Q: What surface of the target does the binder cover?

A: The target is the molybdopterin synthase sulfur carrier subunit from Acidobacteriota. The binder, a nanobody, covers a largely hydrophobic patch of strands and loops, along with the C-terminal tail. Structures and binding outcomes alike are computed here, not measured.

Q: Here is the target: MRVRVLCFGMLRDVLGAEFKLDLPSGSSVARVIERCEERAPQLSTMWPRIAVAVNQAYVSRETGLVDGDEVALLPPVSGGAVSIV

And the starting nanobody, numbered sequentially: EVQLVESGGGLVQPGGSLRLSCAASGRTSSIKNMAWFRQAPGQEREFVAGIIWKISIKLYADSVRGRFTNSRDNSKNTLYLQMNSLRAEDTAVYYCAAIVTDLYSYGVDEDEYDYWGQGTLVTVSS

Computed backbone of the complex, before any changes:
């Protein structure tokens, strides 16, 4: 299956704004994170703090994906005065 | 071109509620982010609440989180701000703004915004 990854904030600068991943059928969000960690190992300490949204909803790492899903990676907003909800 | 028209401002007592509306028209399919900013007298304009339009992810200034709720009506291209538990420090002109140029921005910096409404005044006073 193929999913589209959308990178916000500093992830955009490191991984690019968006890209596609080919994943085994039945893969979860955790697989997407694993592939992103492989592309940018310098970000290893950041990944636990990244929020993930699929189909306009926050999801967990365990959430299953289907072909054509859009996976948004949302790091914390710098400066600390604004929250992603 | 995108046009933004705010409404719903007014006078309200502390602890009260107001609902602001921002109607978008024109090339609304190009909108990436919409947000509310506010400016009190003698202060710089500040981010209040925003939505990353295509994925409906919401952002709030810490000063309003838990009291203000952003929402949208896709059928009307309208952004709403429900303001509850209003305080005197919420008194300001509230502006609606839209980004059409930068994909995947959080939209928290006013310099990122391409289009602005004329503003609606909210006064919180006894």
């Amino acid at each position: 299956m193929r999913v589209r990854v959308l990178c916000f904030g500093m992830l955009r600068d490191v991984l690019g704004a968006e890209f596609k991943l080919d994943l085994p059928s039945g893969s979860s969000v955790a697989r997407v994170i694993e592939r992103c960690e492989e592309r940018a190992p310098q970000l290893s300490t950041m990944w636990p703090r990244i929020a993930v949204a699929v189909n306009q909803a926050y999801v967990s790492r365990e959430t299953g994906l289907v072909d054509g899903d859009e996976v948004a990676l949302l790091p914390p907003v710098s400066g600390g005065a604004v929250s992603i909800v | 071109e995108v046009q933004l028209v705010e409404s719903g401002g007014g006078l309200v007592q502390p602890g009260g509620s107001l609902r602001l509306s921002c109607a978008a028209s024109g090339r609304t399919s190009s909108i990436k982010n919409m947000a509310w900013f506010r400016q009190a007298p003698g202060q710089e304009r500040e981010f209040v609440a925003g939505i990353i339009w295509k994925i409906s992810i919401k952002l709030y200034a810490d000063s309003v989180r838990g009291r203000f709720t952003n929402s949208r009506d896709n059928s009307k291209n309208t952004l709403y701000l429900q303001m509850n538990s209003l305080r005197a420090e919420d008194t300001a002109v509230y502006y609606c703004a839209a980004i059409v140029t930068d994909l995947y921005s959080y939209g928290v910096d006013e310099d990122e915004y391409d289009y602005w409404g004329q503003g609606t005044l909210v006064t919180v006073s006894s």

With substitutions always made in the nanobody, is predicted binding diminished by I to F at position 55 with L to D at position 59?

A: Yes, greatly. In CDR2, I55 rests on target F8 and L59 on target V82 and I84. The variant has no reliable pose. Extra bulk or a charge against these greasy residues could be responsible.

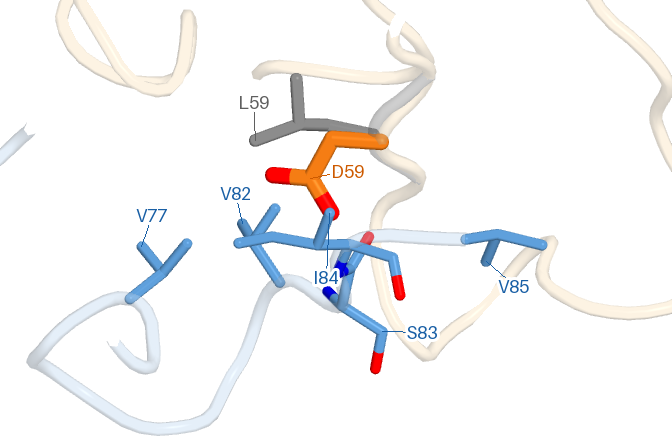
L to D at position 59, overlaid on the earlier pose near target V82 and I84, with the old side chain gray, the new orange and target residues blue. These views use one predicted model apiece and draw its polar contacts as dashes; a bond that most other predictions lack is treated as absent in the text.

Q: True or false: Y to T at position 104 with Y to F at position 106 changes predicted binding very little.

A: False; it deteriorates. Both CDR3 tyrosines touch target F8, while Y104 hydrogen-bonds to target E18 and Y106 to the P75 backbone. Placement becomes uncertain, perhaps because both bonds are compromised at once.

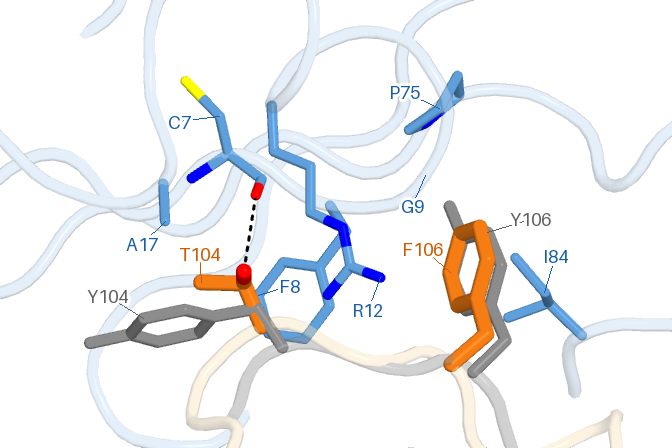
Y to T at position 104 and Y to F at position 106, with target F8, R12 and P75.

Q: Is modelled complex formation favoured or disfavoured by I to L at position 55 with V to Y at position 108?

A: Disfavoured, with no dependable pose. Leucine is a conservative replacement beside target F8, whereas tyrosine may be too large where CDR3's V108 meets target V82.

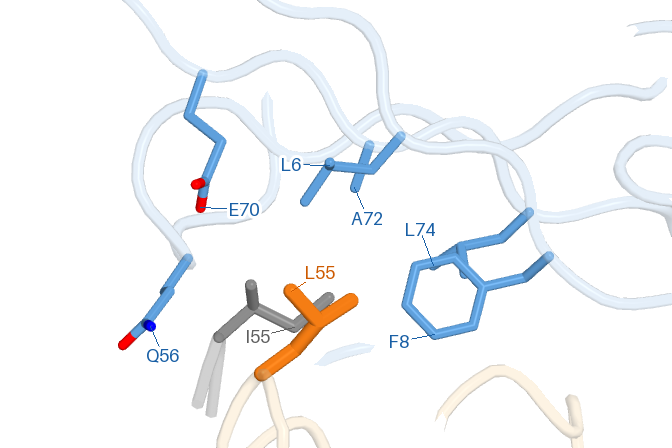
I to L at position 55, near target F8 and A72.

Q: What are I to L at position 52 and Y to A at position 106 likely to do to binding?

A: Likely nothing. In CDR2, L52 keeps the contact with target F8. A106 merely grazes target G9, giving up tyrosine's packing on F8, L74, V77 and I84. New CDR2 contacts with target Q56, A57 and Y58 may offset this and other losses. The starting design stays.

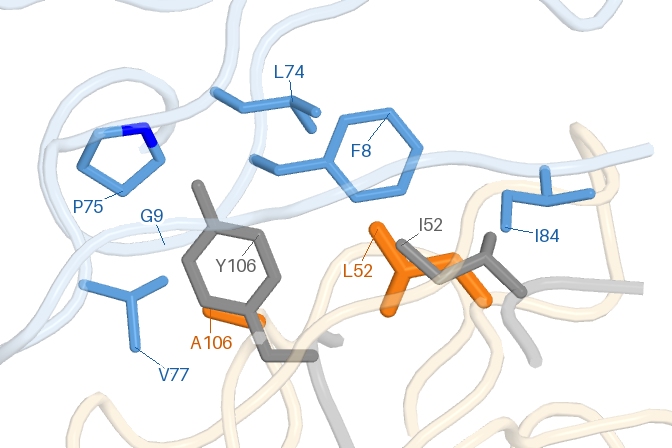
Y to A at position 106 and I to L at position 52, with target F8, G9 and L74.

Q: Does Y to K at position 104 with Y to F at position 106 diminish predicted binding?

A: Yes, sharply, and the pose is unresolved. Step two also has F106 and suffers less, so lysine seems a poorer fit than threonine against target L6, F8 and A17.

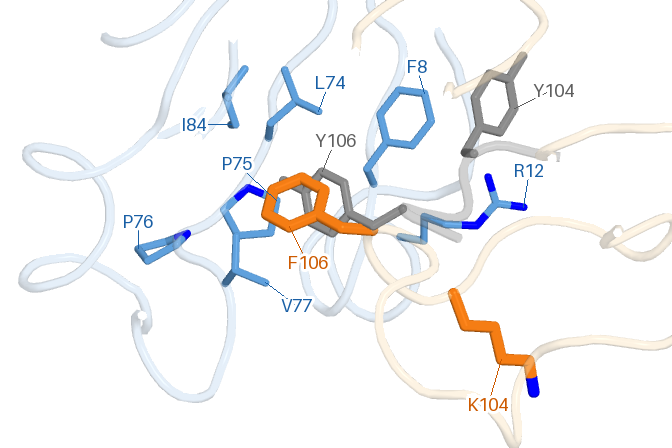
Y to F at position 106 and Y to K at position 104, with target F8, R12 and L74.

Q: True or false: K to V at position 54 with S to P at position 105 barely alters expected binding.

A: False; it deteriorates badly, leaving no trustworthy pose. K54 in CDR2 makes a backbone hydrogen bond to target Q56, and S105 in CDR3 only brushes target F8 and R12. Branched valine or rigid proline might distort these loops.

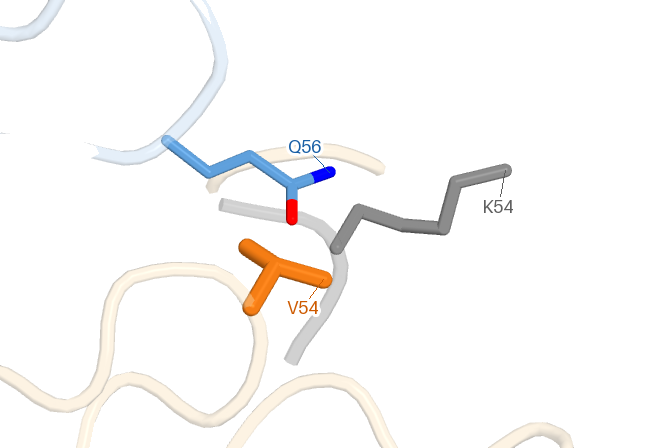
K to V at position 54, beside target Q56.

Q: Do the predictions favour complex formation with I to R at position 55 and D to W at position 102?

A: They strongly disfavour it, and placement is unclear. Arginine brings charge to target F8, while tryptophan removes the salt bridge from CDR3's D102 to target R12. Either could be costly.

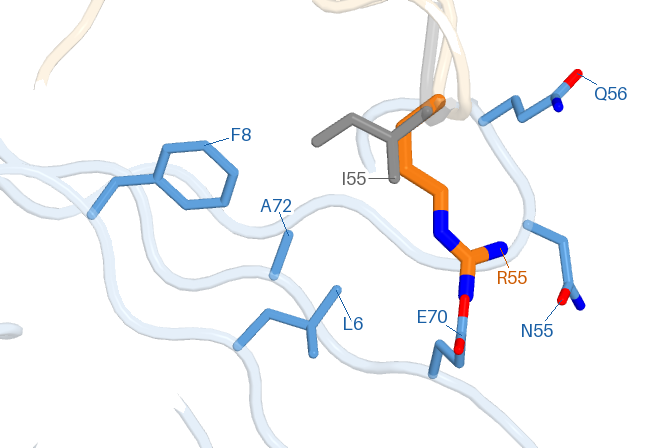
I to R at position 55, overlaid on the earlier pose near target F8 and Q56.

Q: What's the likely effect on binding of L to H at position 103 with Y to V at position 104?

A: Likely enhancement, making this the best design so far. L103 only skims target R12 and E18, and H103 has no stable contact. V104 still packs on target L6, F8 and A17, trading the E18 hydrogen bond for a backbone one to R12. That trade may help, but neither substitution is isolated.

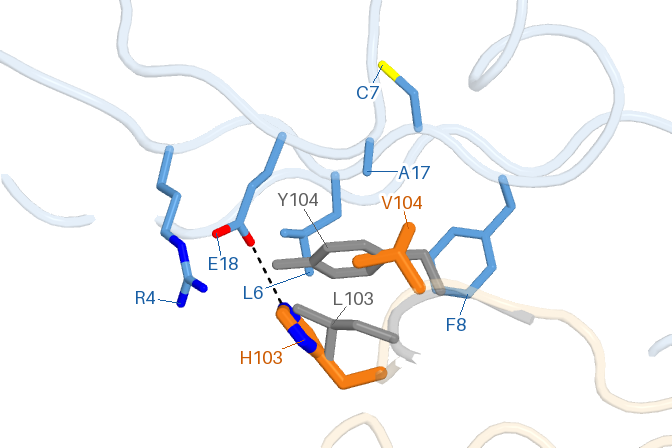
Y to V at position 104 and L to H at position 103, with target L6, F8 and A17.

Q: From there, is modelled binding diminished by I to S at position 55 with S to V at position 105?

A: Yes, severely, with no convincing pose. I55 now lies against target F8 and A72, which small, polar serine would probably cover poorly. Valine at the lightly engaged position 105 may also contribute.

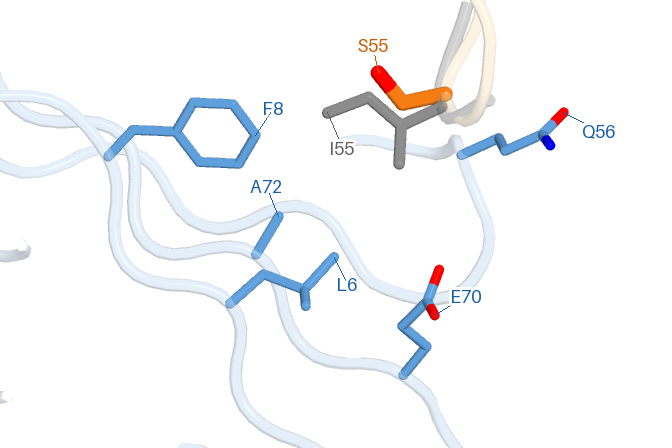
I to S at position 55, overlaid on the earlier pose near target F8 and A72.

Q: True or false: L to A at position 59 with Y to D at position 106 leaves predicted binding much the same.

A: False; it falls steeply, and no clear arrangement emerges. Alanine offers less to target V82 and I84. Since alanine is tolerated at 106 in step four, aspartate's charge among target F8, L74 and V77 is more suspect than its small size.

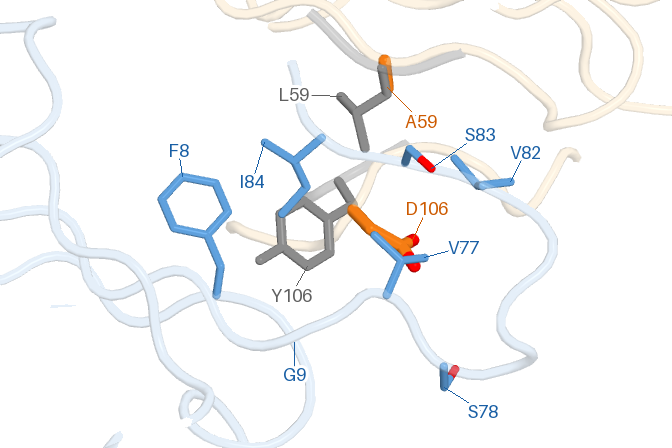
Y to D at position 106 and L to A at position 59, overlaid on the earlier pose near target F8, V82 and I84.

Q: Is modelled complex formation favoured or disfavoured by V to Y at position 104 with Y to M at position 106?

A: Favoured, and both are carried forward. Y104 regains its hydrogen bond to target E18 and bonds backbone to backbone with G9. M106 loses the hydrogen bond to target P75 but packs on F8, L74, P75, V77 and I84, a patch that plausibly suits a flexible, nonpolar chain. Binder K58 also gains a backbone hydrogen bond to target Y58.

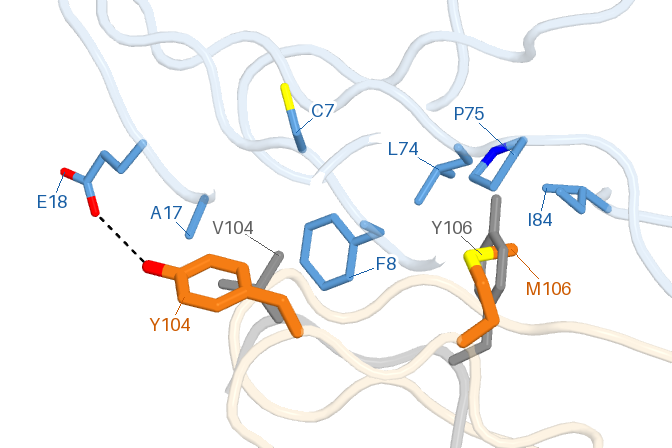
Y to M at position 106 and V to Y at position 104, with target F8, E18 and L74.

Q: What are I to L at position 55 and D to N at position 109 likely to do to binding?

A: Likely nothing, so neither is kept. L55 holds target F8 and reaches A72, while CDR3 position 109 makes no lasting contact either way. This points to Y108 as the likelier problem in step three.

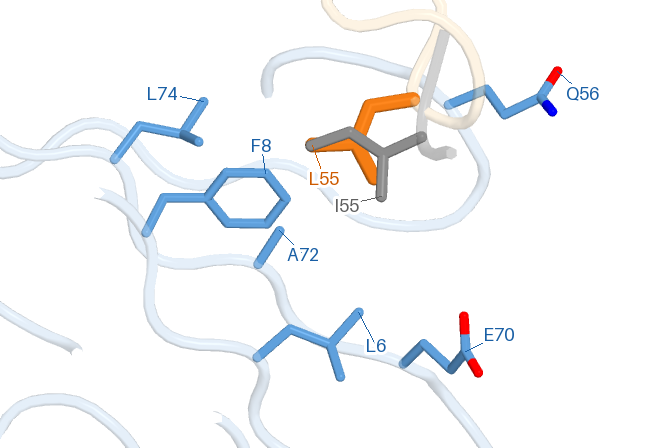
I to L at position 55, with target F8 and A72.

Q: Is expected binding diminished by I to V at position 55 with M to R at position 106?

A: Yes, drastically, and the pose becomes doubtful. Valine shortens the reach toward target F8, and arginine puts charge into methionine's hydrophobic site around target L74 and V77, perhaps repeating aspartate's difficulty.

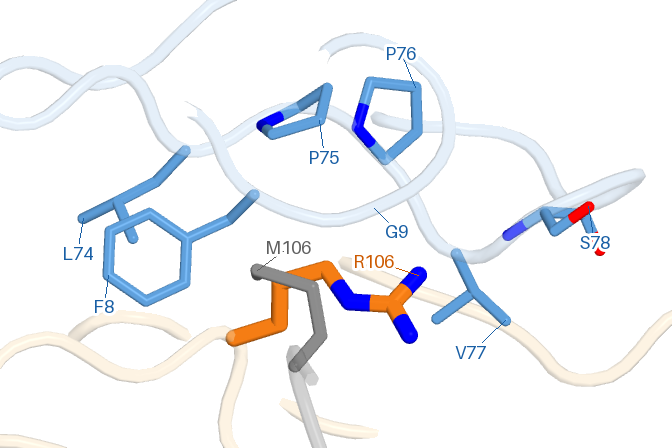
M to R at position 106, near target F8, L74 and V77.

Q: True or false: I to T at position 52 with V to I at position 108 changes modelled binding very little.

A: False; it deteriorates greatly. T52 hardly reaches target F8. I108 keeps valine's current contact with target V77, but binder M106 loses V77 and I84, and binder S56 loses target Q56. Weaker F8 packing or crowding by isoleucine could explain it.

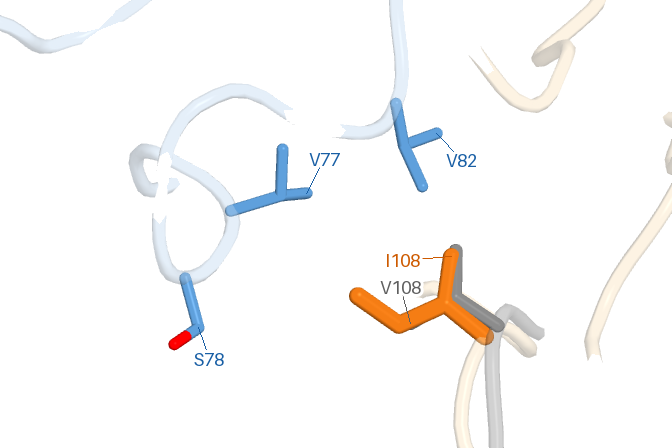
V to I at position 108, with target V77 and V82.

Q: Is predicted complex formation favoured or disfavoured by H to G at position 103 with S to R at position 105?

A: Favoured, and both are kept. G103, like histidine, only brushes target F8, and R105 sits near the like-charged target R12, so their own contacts don't explain the gain. Elsewhere, binder K54 picks up target F8 and I55 picks up A72, while L59 loses I84 and M106 loses V77.

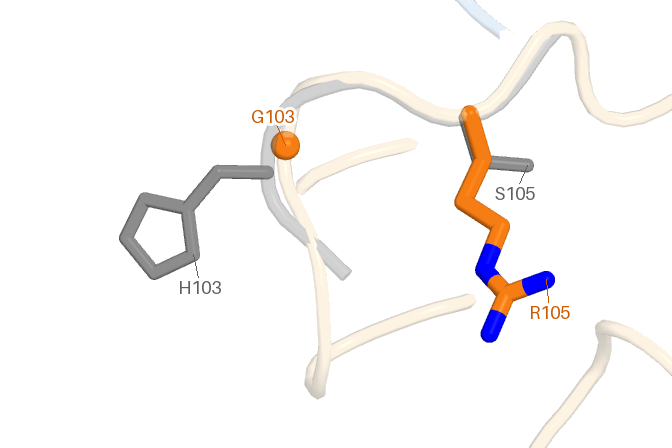
H to G at position 103 and S to R at position 105, with no target residue close enough to be drawn.

Q: What's the likely effect on binding of K to S at position 54 with D to E at position 102?

A: Likely a large loss, without a credible pose. Serine cannot reproduce K54's packing on target F8 or its salt bridge to E18. Glutamate keeps D102's charge, but its length may misalign the bridge to target R12.

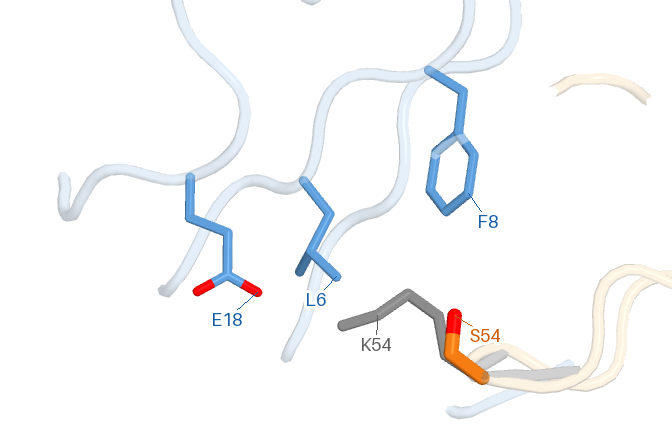
K to S at position 54, overlaid on the earlier pose near target F8 and E18.

Q: Which design is best overall?

A: The one from step fifteen: EVQLVESGGGLVQPGGSLRLSCAASGRTSSIKNMAWFRQAPGQEREFVAGIIWKISIKLYADSVRGRFTNSRDNSKNTLYLQMNSLRAEDTAVYYCAAIVTDGYRMGVDEDEYDYWGQGTLVTVSS

It differs from the start by L to G at position 103, S to R at position 105 and Y to M at position 106. Its predicted binding is far better, though the interface is only moderately confident.

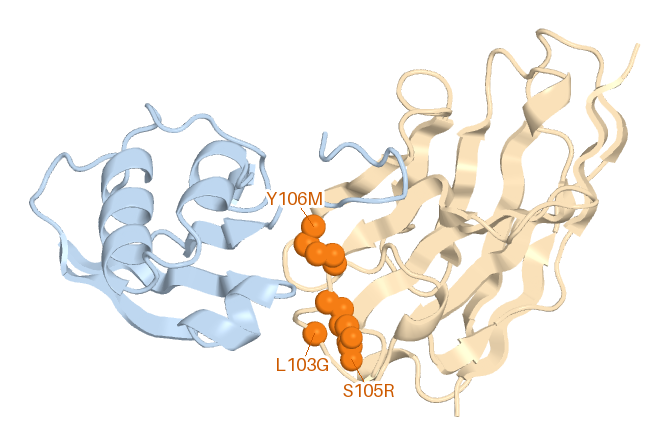
The final complex, with the target pale blue, the binder pale orange and side chains that differ from the start as orange spheres.

Q: What does this target want from a binder?

A: The predictions favour hydrophobic cover for target F8: isoleucine or leucine at binder positions 52 and 55, and tyrosine or valine at 104. Methionine at 106 suits target L74, P75 and I84, with a small valine at 108 against V77. Binder K54 and D102 supply salt bridges to target E18 and R12, I57 packs around target Y58, and framework Y60 and D62 hold the tail through backbone hydrogen bonds.

They disfavour variants with charge at 55, 59 or 106, smaller polar residues at 52 or 55, extra bulk at 108, or replacements at 54 and 102. Because substitutions come in pairs, each individual preference remains an inference.